The target is an HTH arsR-type domain-containing protein from Lactobacillaceae.

Target sequence: MAIDEKLFDETHQILKVLSNLTRIKILYLLEDKPYNVSEICAELGLEQSVVSHQLKILRELQLVSATRVKKNNYYQLDDPHILQVINSAMGHAEHVIRGKKHGE

Starting minibinder sequence: VSLQFVEYNYRNYLKYDPPLAEILRRLAAEMRRAARRGPEFIEEGFAEVARRLSEEDVRRLREQFRYSAAGPRMLRSVARAKGQ

No experiments stand behind the structures or binding outcomes described here; all are computed predictions.

## Mutant 1

The binder's Phe65, in a loop, rests against target Glu31. Does Phe65→Arg improve predicted binding over the starting design, our baseline?

Prediction: No, binding declines sharply. The mutant has no reliable placement on the target. Arginine beside glutamate looks attractive, but this position may need a ring's shape more than an opposite charge.

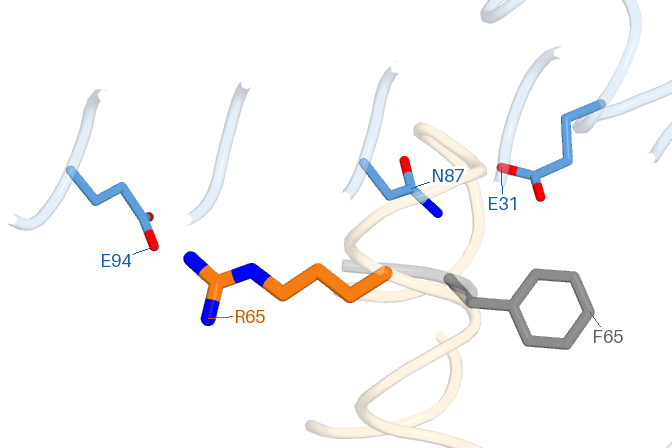
Phe65→Arg laid onto the baseline pose, with the old side chain gray, the new one orange, and target Glu31, Asn87 and Glu94 blue. Each close-up shows one of several predicted models, with close polar atoms joined by dashes; a bond that most other predictions lack is treated as absent in the text.

## Mutant 2

Asn12, in the binder's first helix, only grazes target Leu77 and Pro80. Would you expect Asn12→Tyr to be affinity-enhancing, affinity-reducing or affinity-neutral?

Prediction: Strongly affinity-reducing. No convincing complex emerges. Light contact need not mean spare room, and tyrosine may be too large here.

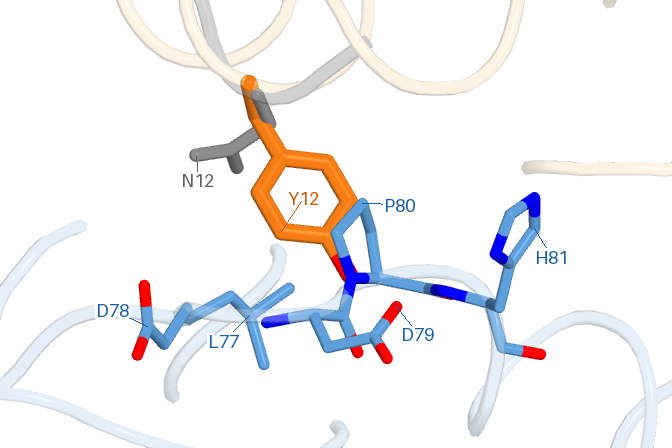
Asn12→Tyr laid onto the baseline pose, beside target Leu77, Pro80 and His81.

## Mutant 3

Binder Gln64 hydrogen-bonds to target Glu31 and, through its own backbone, to Asn87; its neighbour Phe65 also touches Glu31. If the baseline acquires Gln64→Ser/Phe65→Tyr, which way does modelled binding move?

Prediction: Downward. The binding arrangement becomes uncertain. Serine may not reach Glu31, or tyrosine's hydroxyl may fit poorly; the two effects cannot be separated.

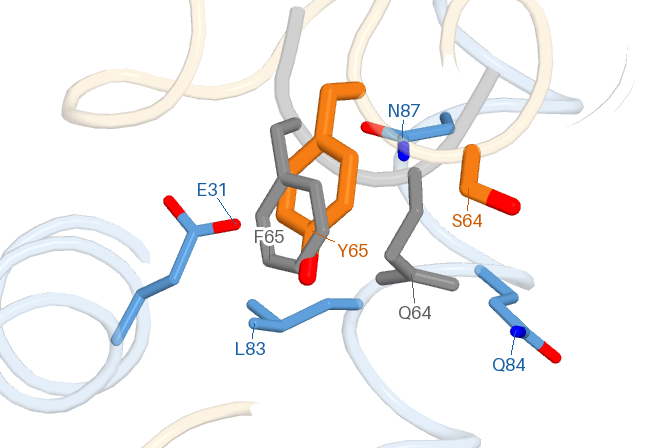
Gln64→Ser/Phe65→Tyr with target Glu31, Leu83, Gln84 and Asn87.

## Mutant 4

Binder Tyr8, in the first helix, hydrogen-bonds to the target backbone at Leu30 and Leu77 and nestles against Leu30 through Pro34 and Gln76. Binder Asn12 brushes target Leu77 and Pro80. Is Tyr8→Glu/Asn12→Met tolerated without loss of predicted affinity?

Prediction: No, much affinity is lost. Neither new side chain can be placed with confidence. Losing the well-connected tyrosine is a plausible cause, though methionine may contribute.

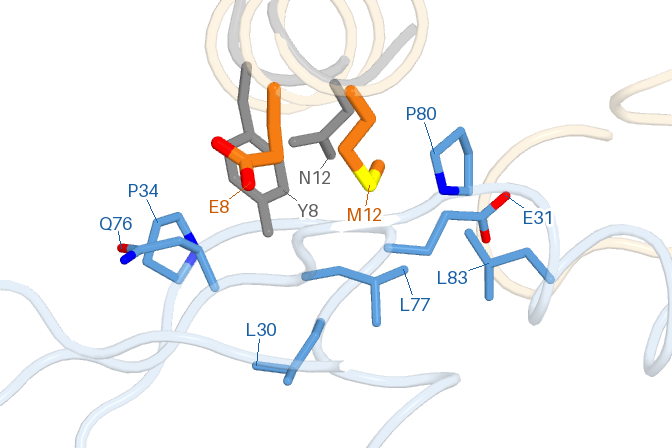
Tyr8→Glu/Asn12→Met with target Leu30, Glu31, Leu77 and Pro80.

## Mutant 5

Now binder Tyr8, which bridges target Leu30 and Leu77, changes alone. Does Tyr8→Asp weaken or strengthen the computed grip?

Prediction: It weakens it greatly. No dependable pose remains. Aspartate is probably too short to form that bridge, and it brings negative charge toward target Glu31 and Asp32.

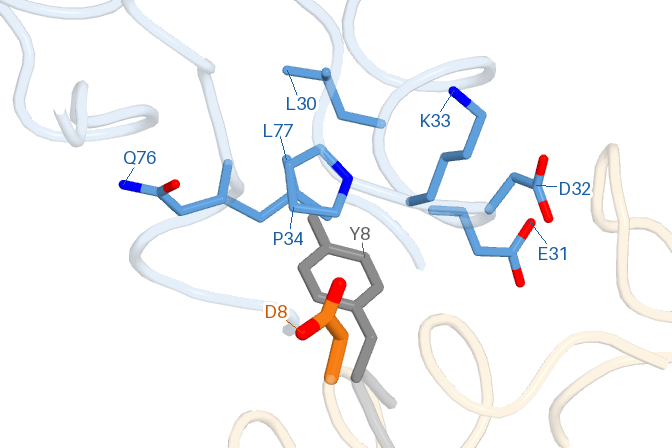
Tyr8→Asp with target Leu30 through Pro34, Gln76 and Leu77.

## Mutant 6

Glu63, in the binder's fourth helix, hydrogen-bonds through its backbone to target Asn87. Compared with the baseline, does Glu63→Ser have better predicted binding?

Prediction: Yes, binding improves. Ser63 keeps the same backbone bond, so that contact does not explain the gain. Shedding a negative charge may help against an acidic target surface. This mutant becomes the baseline.

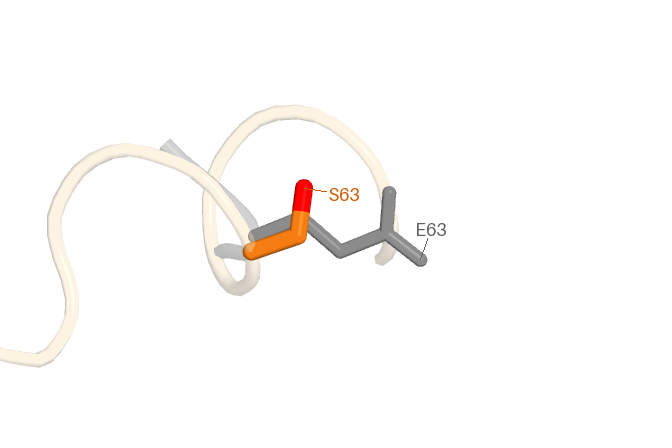
Glu63→Ser, with no target residue near enough to draw.

## Mutant 7

The binder's loop residue Arg66 forms a salt bridge with target Glu94. How would you classify the expected effect of Arg66→Asn on affinity: enhancing, reducing or neutral?

Prediction: Reducing, by a wide margin. The binder no longer settles into a clear position. Short, neutral asparagine cannot make the salt bridge, which probably helps anchor the loop.

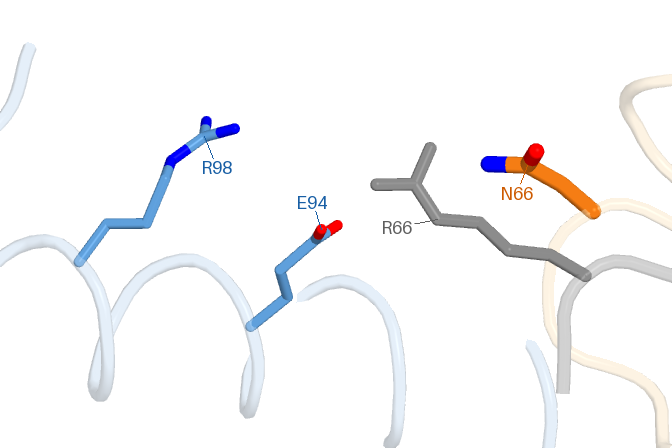
Arg66→Asn with target Glu94 and Arg98.

## Mutant 8

Ala50, in the binder's third helix, has no lasting contact with the target. Suppose the baseline gains Ala50→Val: where does predicted binding go?

Prediction: Downward. Val50 makes no consistent contact either, so the interface offers no explanation. Valine's branched side chain may suit the helix less well than alanine does.

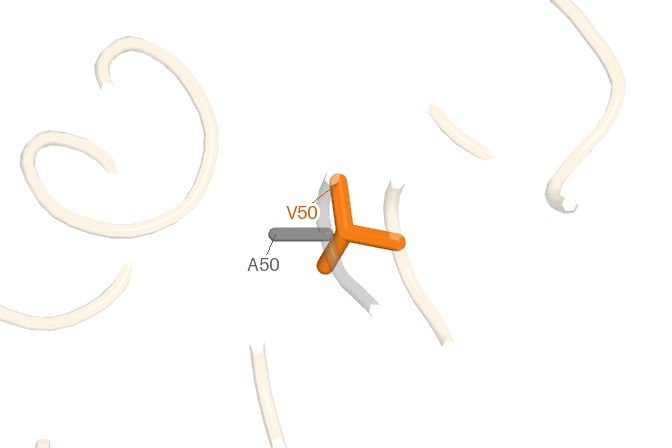
Ala50→Val, with no target residue close enough to show.

## Mutant 9

Neither binder Ala50 nor Asp57, in the fourth helix, touches the target consistently. Can the baseline take Ala50→Val/Asp57→Glu without losing computed affinity?

Prediction: No, affinity is lost. Neither replacement engages the target, leaving the decline unexplained by contacts. The conservative change at position 57 evidently does not rescue the valine mutant.

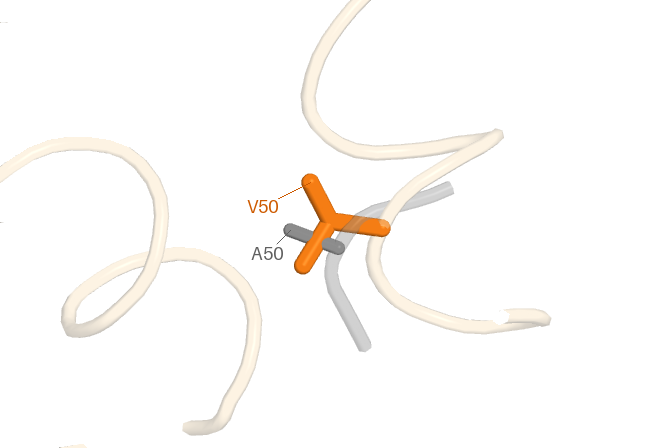
Ala50→Val from this pair, with no target residue in drawing range.

## Mutant 10

Ser68, in the binder's loop, lies against target Glu31. Does Ser68→Leu tighten or loosen the modelled hold?

Prediction: It loosens it severely. The complex becomes poorly defined. A bulky, hydrophobic leucine probably fits badly where a small polar residue meets a carboxylate.

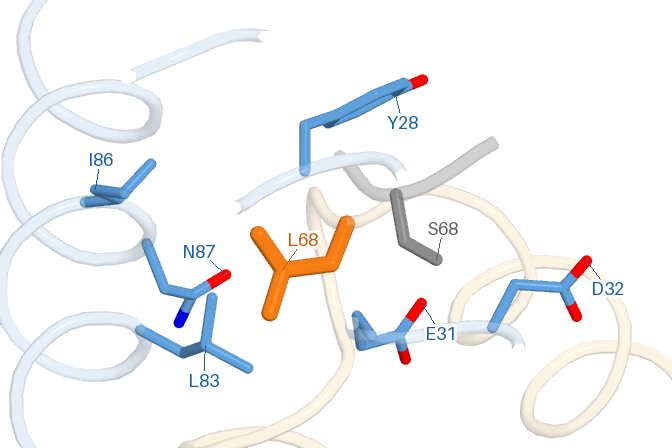
Ser68→Leu with target Tyr28, Glu31, Asp32 and Asn87.

## Mutant 11

Binder Phe5, in the first helix, leans on target Asp32, while binder Ala69, in the fifth, skims Tyr28 and Asp32. Does Phe5→Ile/Ala69→Ser improve on the baseline's predicted binding?

Prediction: No, binding falls steeply. No trustworthy contacts can be assigned. Isoleucine may not replace the ring's flat surface, and serine may unsettle its helix; either could be responsible.

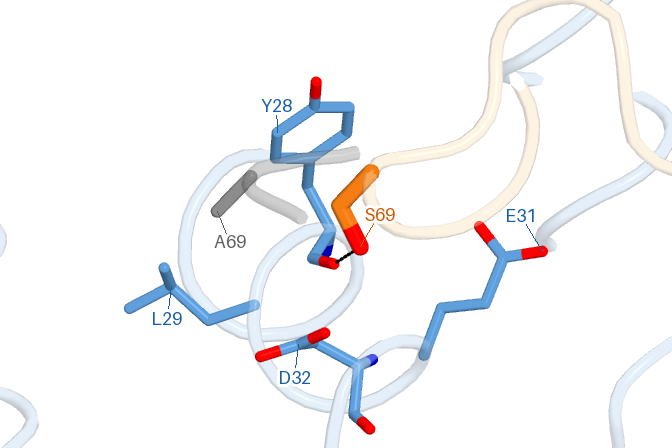
Ala69→Ser with target Tyr28, Leu29, Glu31 and Asp32.

## Mutant 12

In the binder's first helix, Asn9 hydrogen-bonds to the backbone of target Glu31, while Tyr13 bonds to Glu31 and touches target Pro80. Is Asn9→His/Tyr13→His expected to enhance affinity, reduce it or leave it alone?

Prediction: It reduces affinity substantially. The binder's placement is now unclear. Histidine can form hydrogen bonds, but its geometry may be unsuitable at one or both sites.

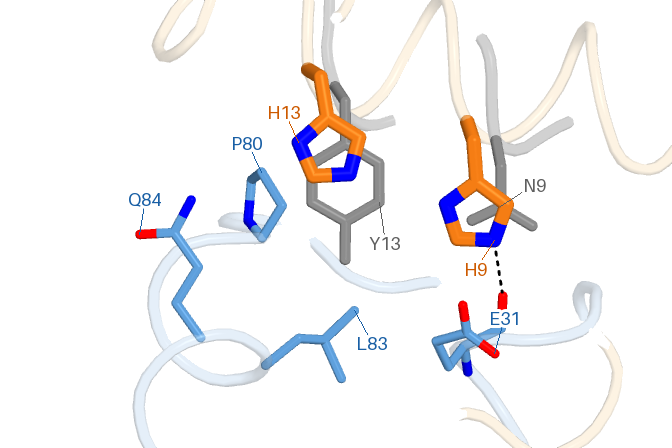
Asn9→His/Tyr13→His with target Glu31, Pro80, Leu83 and Gln84.

## Mutant 13

Binder Asn12 lightly contacts target Leu77 and Pro80. In this baseline, binder Gln64 hydrogen-bonds to target Glu31 and Gln84, and through its backbone to Asn87. Which direction would computed binding take with Asn12→Tyr/Gln64→Tyr?

Prediction: Far downward. No credible pose is found. Tyr12 already fares badly alone in the starting design, and replacing glutamine's amide may add to the damage.

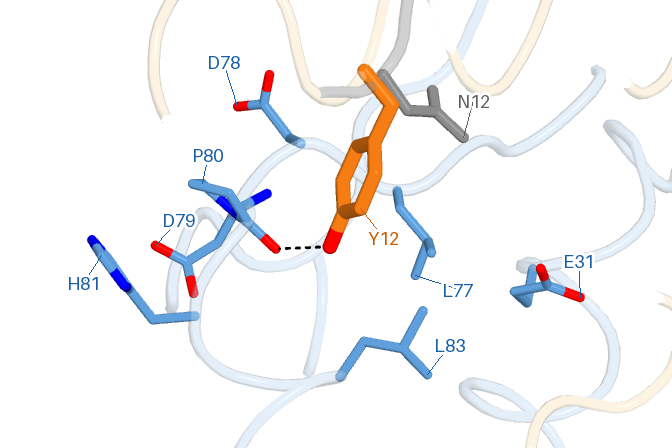
Asn12→Tyr with target Glu31, Leu77, Pro80 and His81.

## Mutant 14

Binder Tyr8 spans target Leu30 and Leu77, whereas binder Ala69 only just reaches target Tyr28 and Asp32. Is Tyr8→Gly/Ala69→Tyr tolerated with predicted affinity intact?

Prediction: No, affinity drops. Gly8 makes no lasting contact, but Tyr69 lies against target Lys25, Tyr28, Leu29 and Leu44, and binder Gln4 meets target Lys33. Binder Ser63 loses its bond to target Asn87, while binder Tyr67 loses its bond to the target's Gly91 backbone and its packing against Glu94. The new contacts may partly offset these losses and the missing Tyr8.

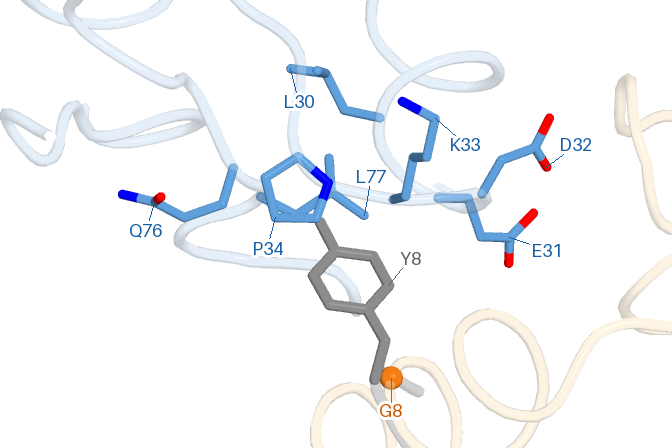
Tyr8→Gly with target Leu30 through Pro34, Gln76 and Leu77.

## Mutant 15

The binder's loop residue Asp17 hydrogen-bonds to target Gln84, and binder Phe65 sits against target Glu31. Does Asp17→Ser/Phe65→Asn strengthen or weaken the predicted grip?

Prediction: It weakens it markedly. The docking arrangement cannot be resolved. Every mutant lacking Phe65 has declined, suggesting that its nonpolar ring matters, although Ser17 may share the blame.

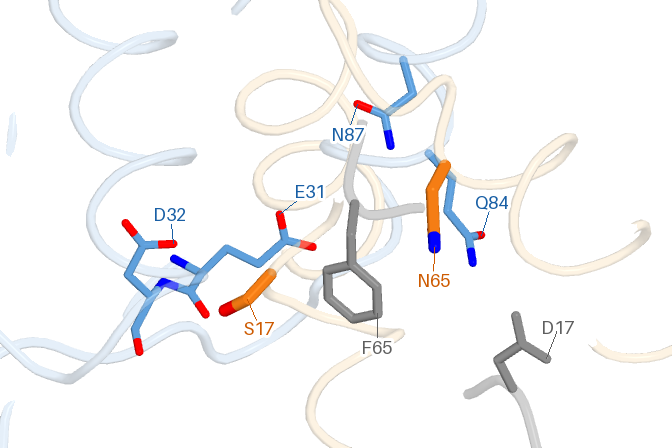
Asp17→Ser/Phe65→Asn laid onto the baseline pose, with target Glu31, Asp32, Gln84 and Asn87.

## Mutant 16

Binder Phe5 touches target Asp32, and binder Tyr8 bonds to the target backbone at Leu30 and Leu77. Is modelled binding better with Phe5→Lys/Tyr8→Asn?

Prediction: No, it is much worse. There is no well-defined complex. Lysine could in principle pair with Asp32, but removing both rings probably costs too much packing.

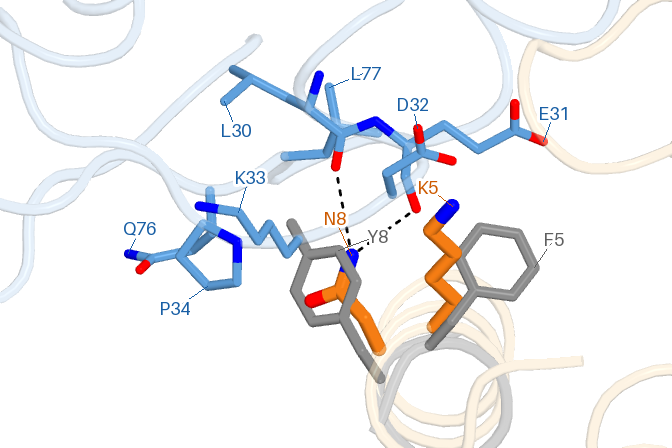
Phe5→Lys/Tyr8→Asn with target Leu30 through Pro34, Gln76 and Leu77.

## Mutant 17

Binder Ala50 and Pro72, in the third and fifth helices, both lack regular target contacts. Would you class Ala50→Val/Pro72→Arg as enhancing, reducing or neutral for predicted affinity?

Prediction: Strongly enhancing. Neither new residue consistently touches the target, yet binder Arg73 gains a salt bridge with target Asp32 and binder Gln4 meets target Lys33. Binder Ser63 loses its bond to target Asn87.

Since Ala50→Val alone is harmful, the gain points to Pro72→Arg, at least alongside valine. Removing proline may let the helix position Arg73 better, and extra positive charge may suit the acidic patch. Both mutations join the baseline.

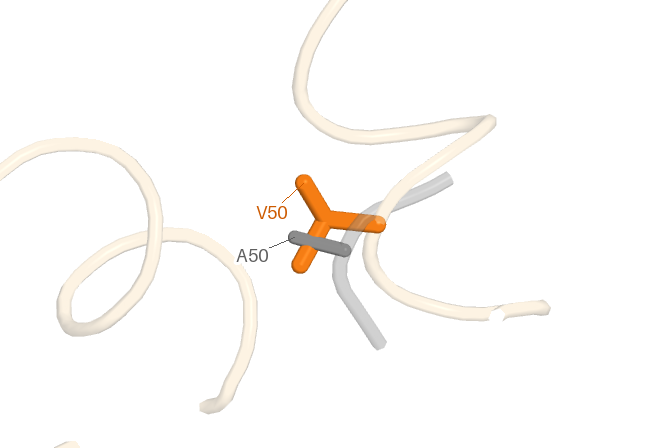
Ala50→Val from this pair, with no target residue near enough to appear.

## Mutant 18

Binder Tyr8 and Asn9 hydrogen-bond to the target backbone, the former at Leu30 and Leu77, the latter at Glu31. If the baseline acquires Tyr8→Gln/Asn9→Arg, which way should predicted binding move?

Prediction: Sharply downward. The binder cannot be reliably positioned. Glutamine probably cannot reproduce the ring's packing, and arginine may be too long to preserve asparagine's bond.

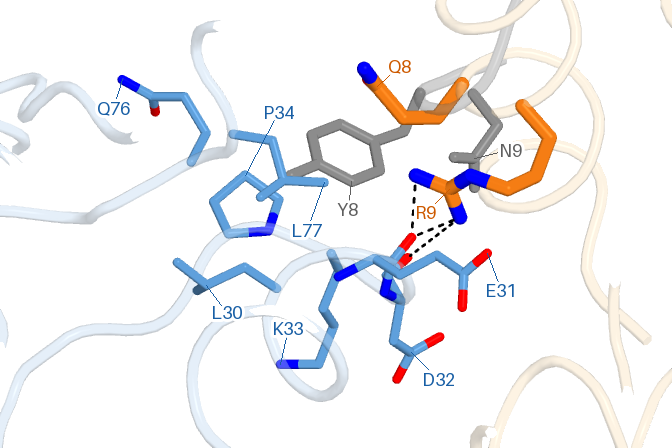
Tyr8→Gln/Asn9→Arg with target Leu30 through Pro34, Gln76 and Leu77.

## What the target wants

The best design carries Ala50→Val/Glu63→Ser/Pro72→Arg and is predicted to bind far better than the start, with a confidently modelled interface.

Final sequence: VSLQFVEYNYRNYLKYDPPLAEILRRLAAEMRRAARRGPEFIEEGFAEVVRRLSEEDVRRLRSQFRYSAAGRRMLRSVARAKGQ

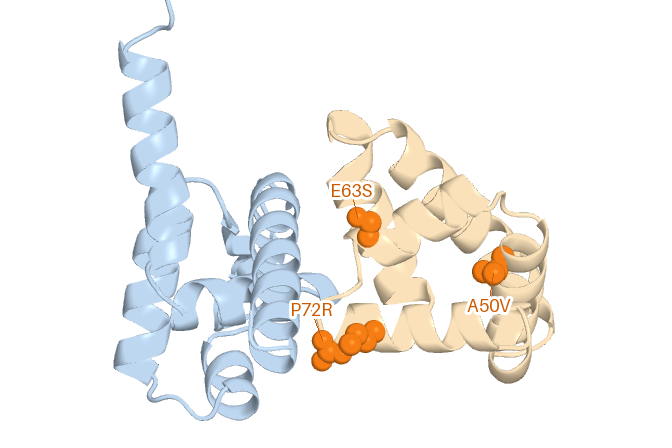
The final complex, with the target pale blue, the binder pale orange, and side chains that differ from the start as orange spheres.

The predictions favor keeping two binder regions intact. In the first helix, Tyr8 supplies a ring for packing and a hydroxyl for the target backbone at Leu30 and Leu77. Aromatic Phe5 and Tyr13 and the amide of Asn9 appear to support it, though they are changed only in pairs. Position 12 seems to suit a compact side chain.

The second region runs from binder Gln64 to Ser68. Here the predictions favor an amide at 64, phenylalanine at 65 and a small polar residue at 68 around target Glu31, with Arg66 pairing with target Glu94. Binder Tyr67, never mutated, contacts target Tyr28, Asn87, Met90, Gly91 and Glu94.

The computed gains come from side chains outside these contacts, with less negative charge, more positive charge and binder Arg73 reaching target Asp32. The predictions argue against replacing Tyr8, adding bulk at 12 or 68, neutralizing Arg66, or trading a well-fitted ring for a positive charge merely because an acidic target residue lies nearby.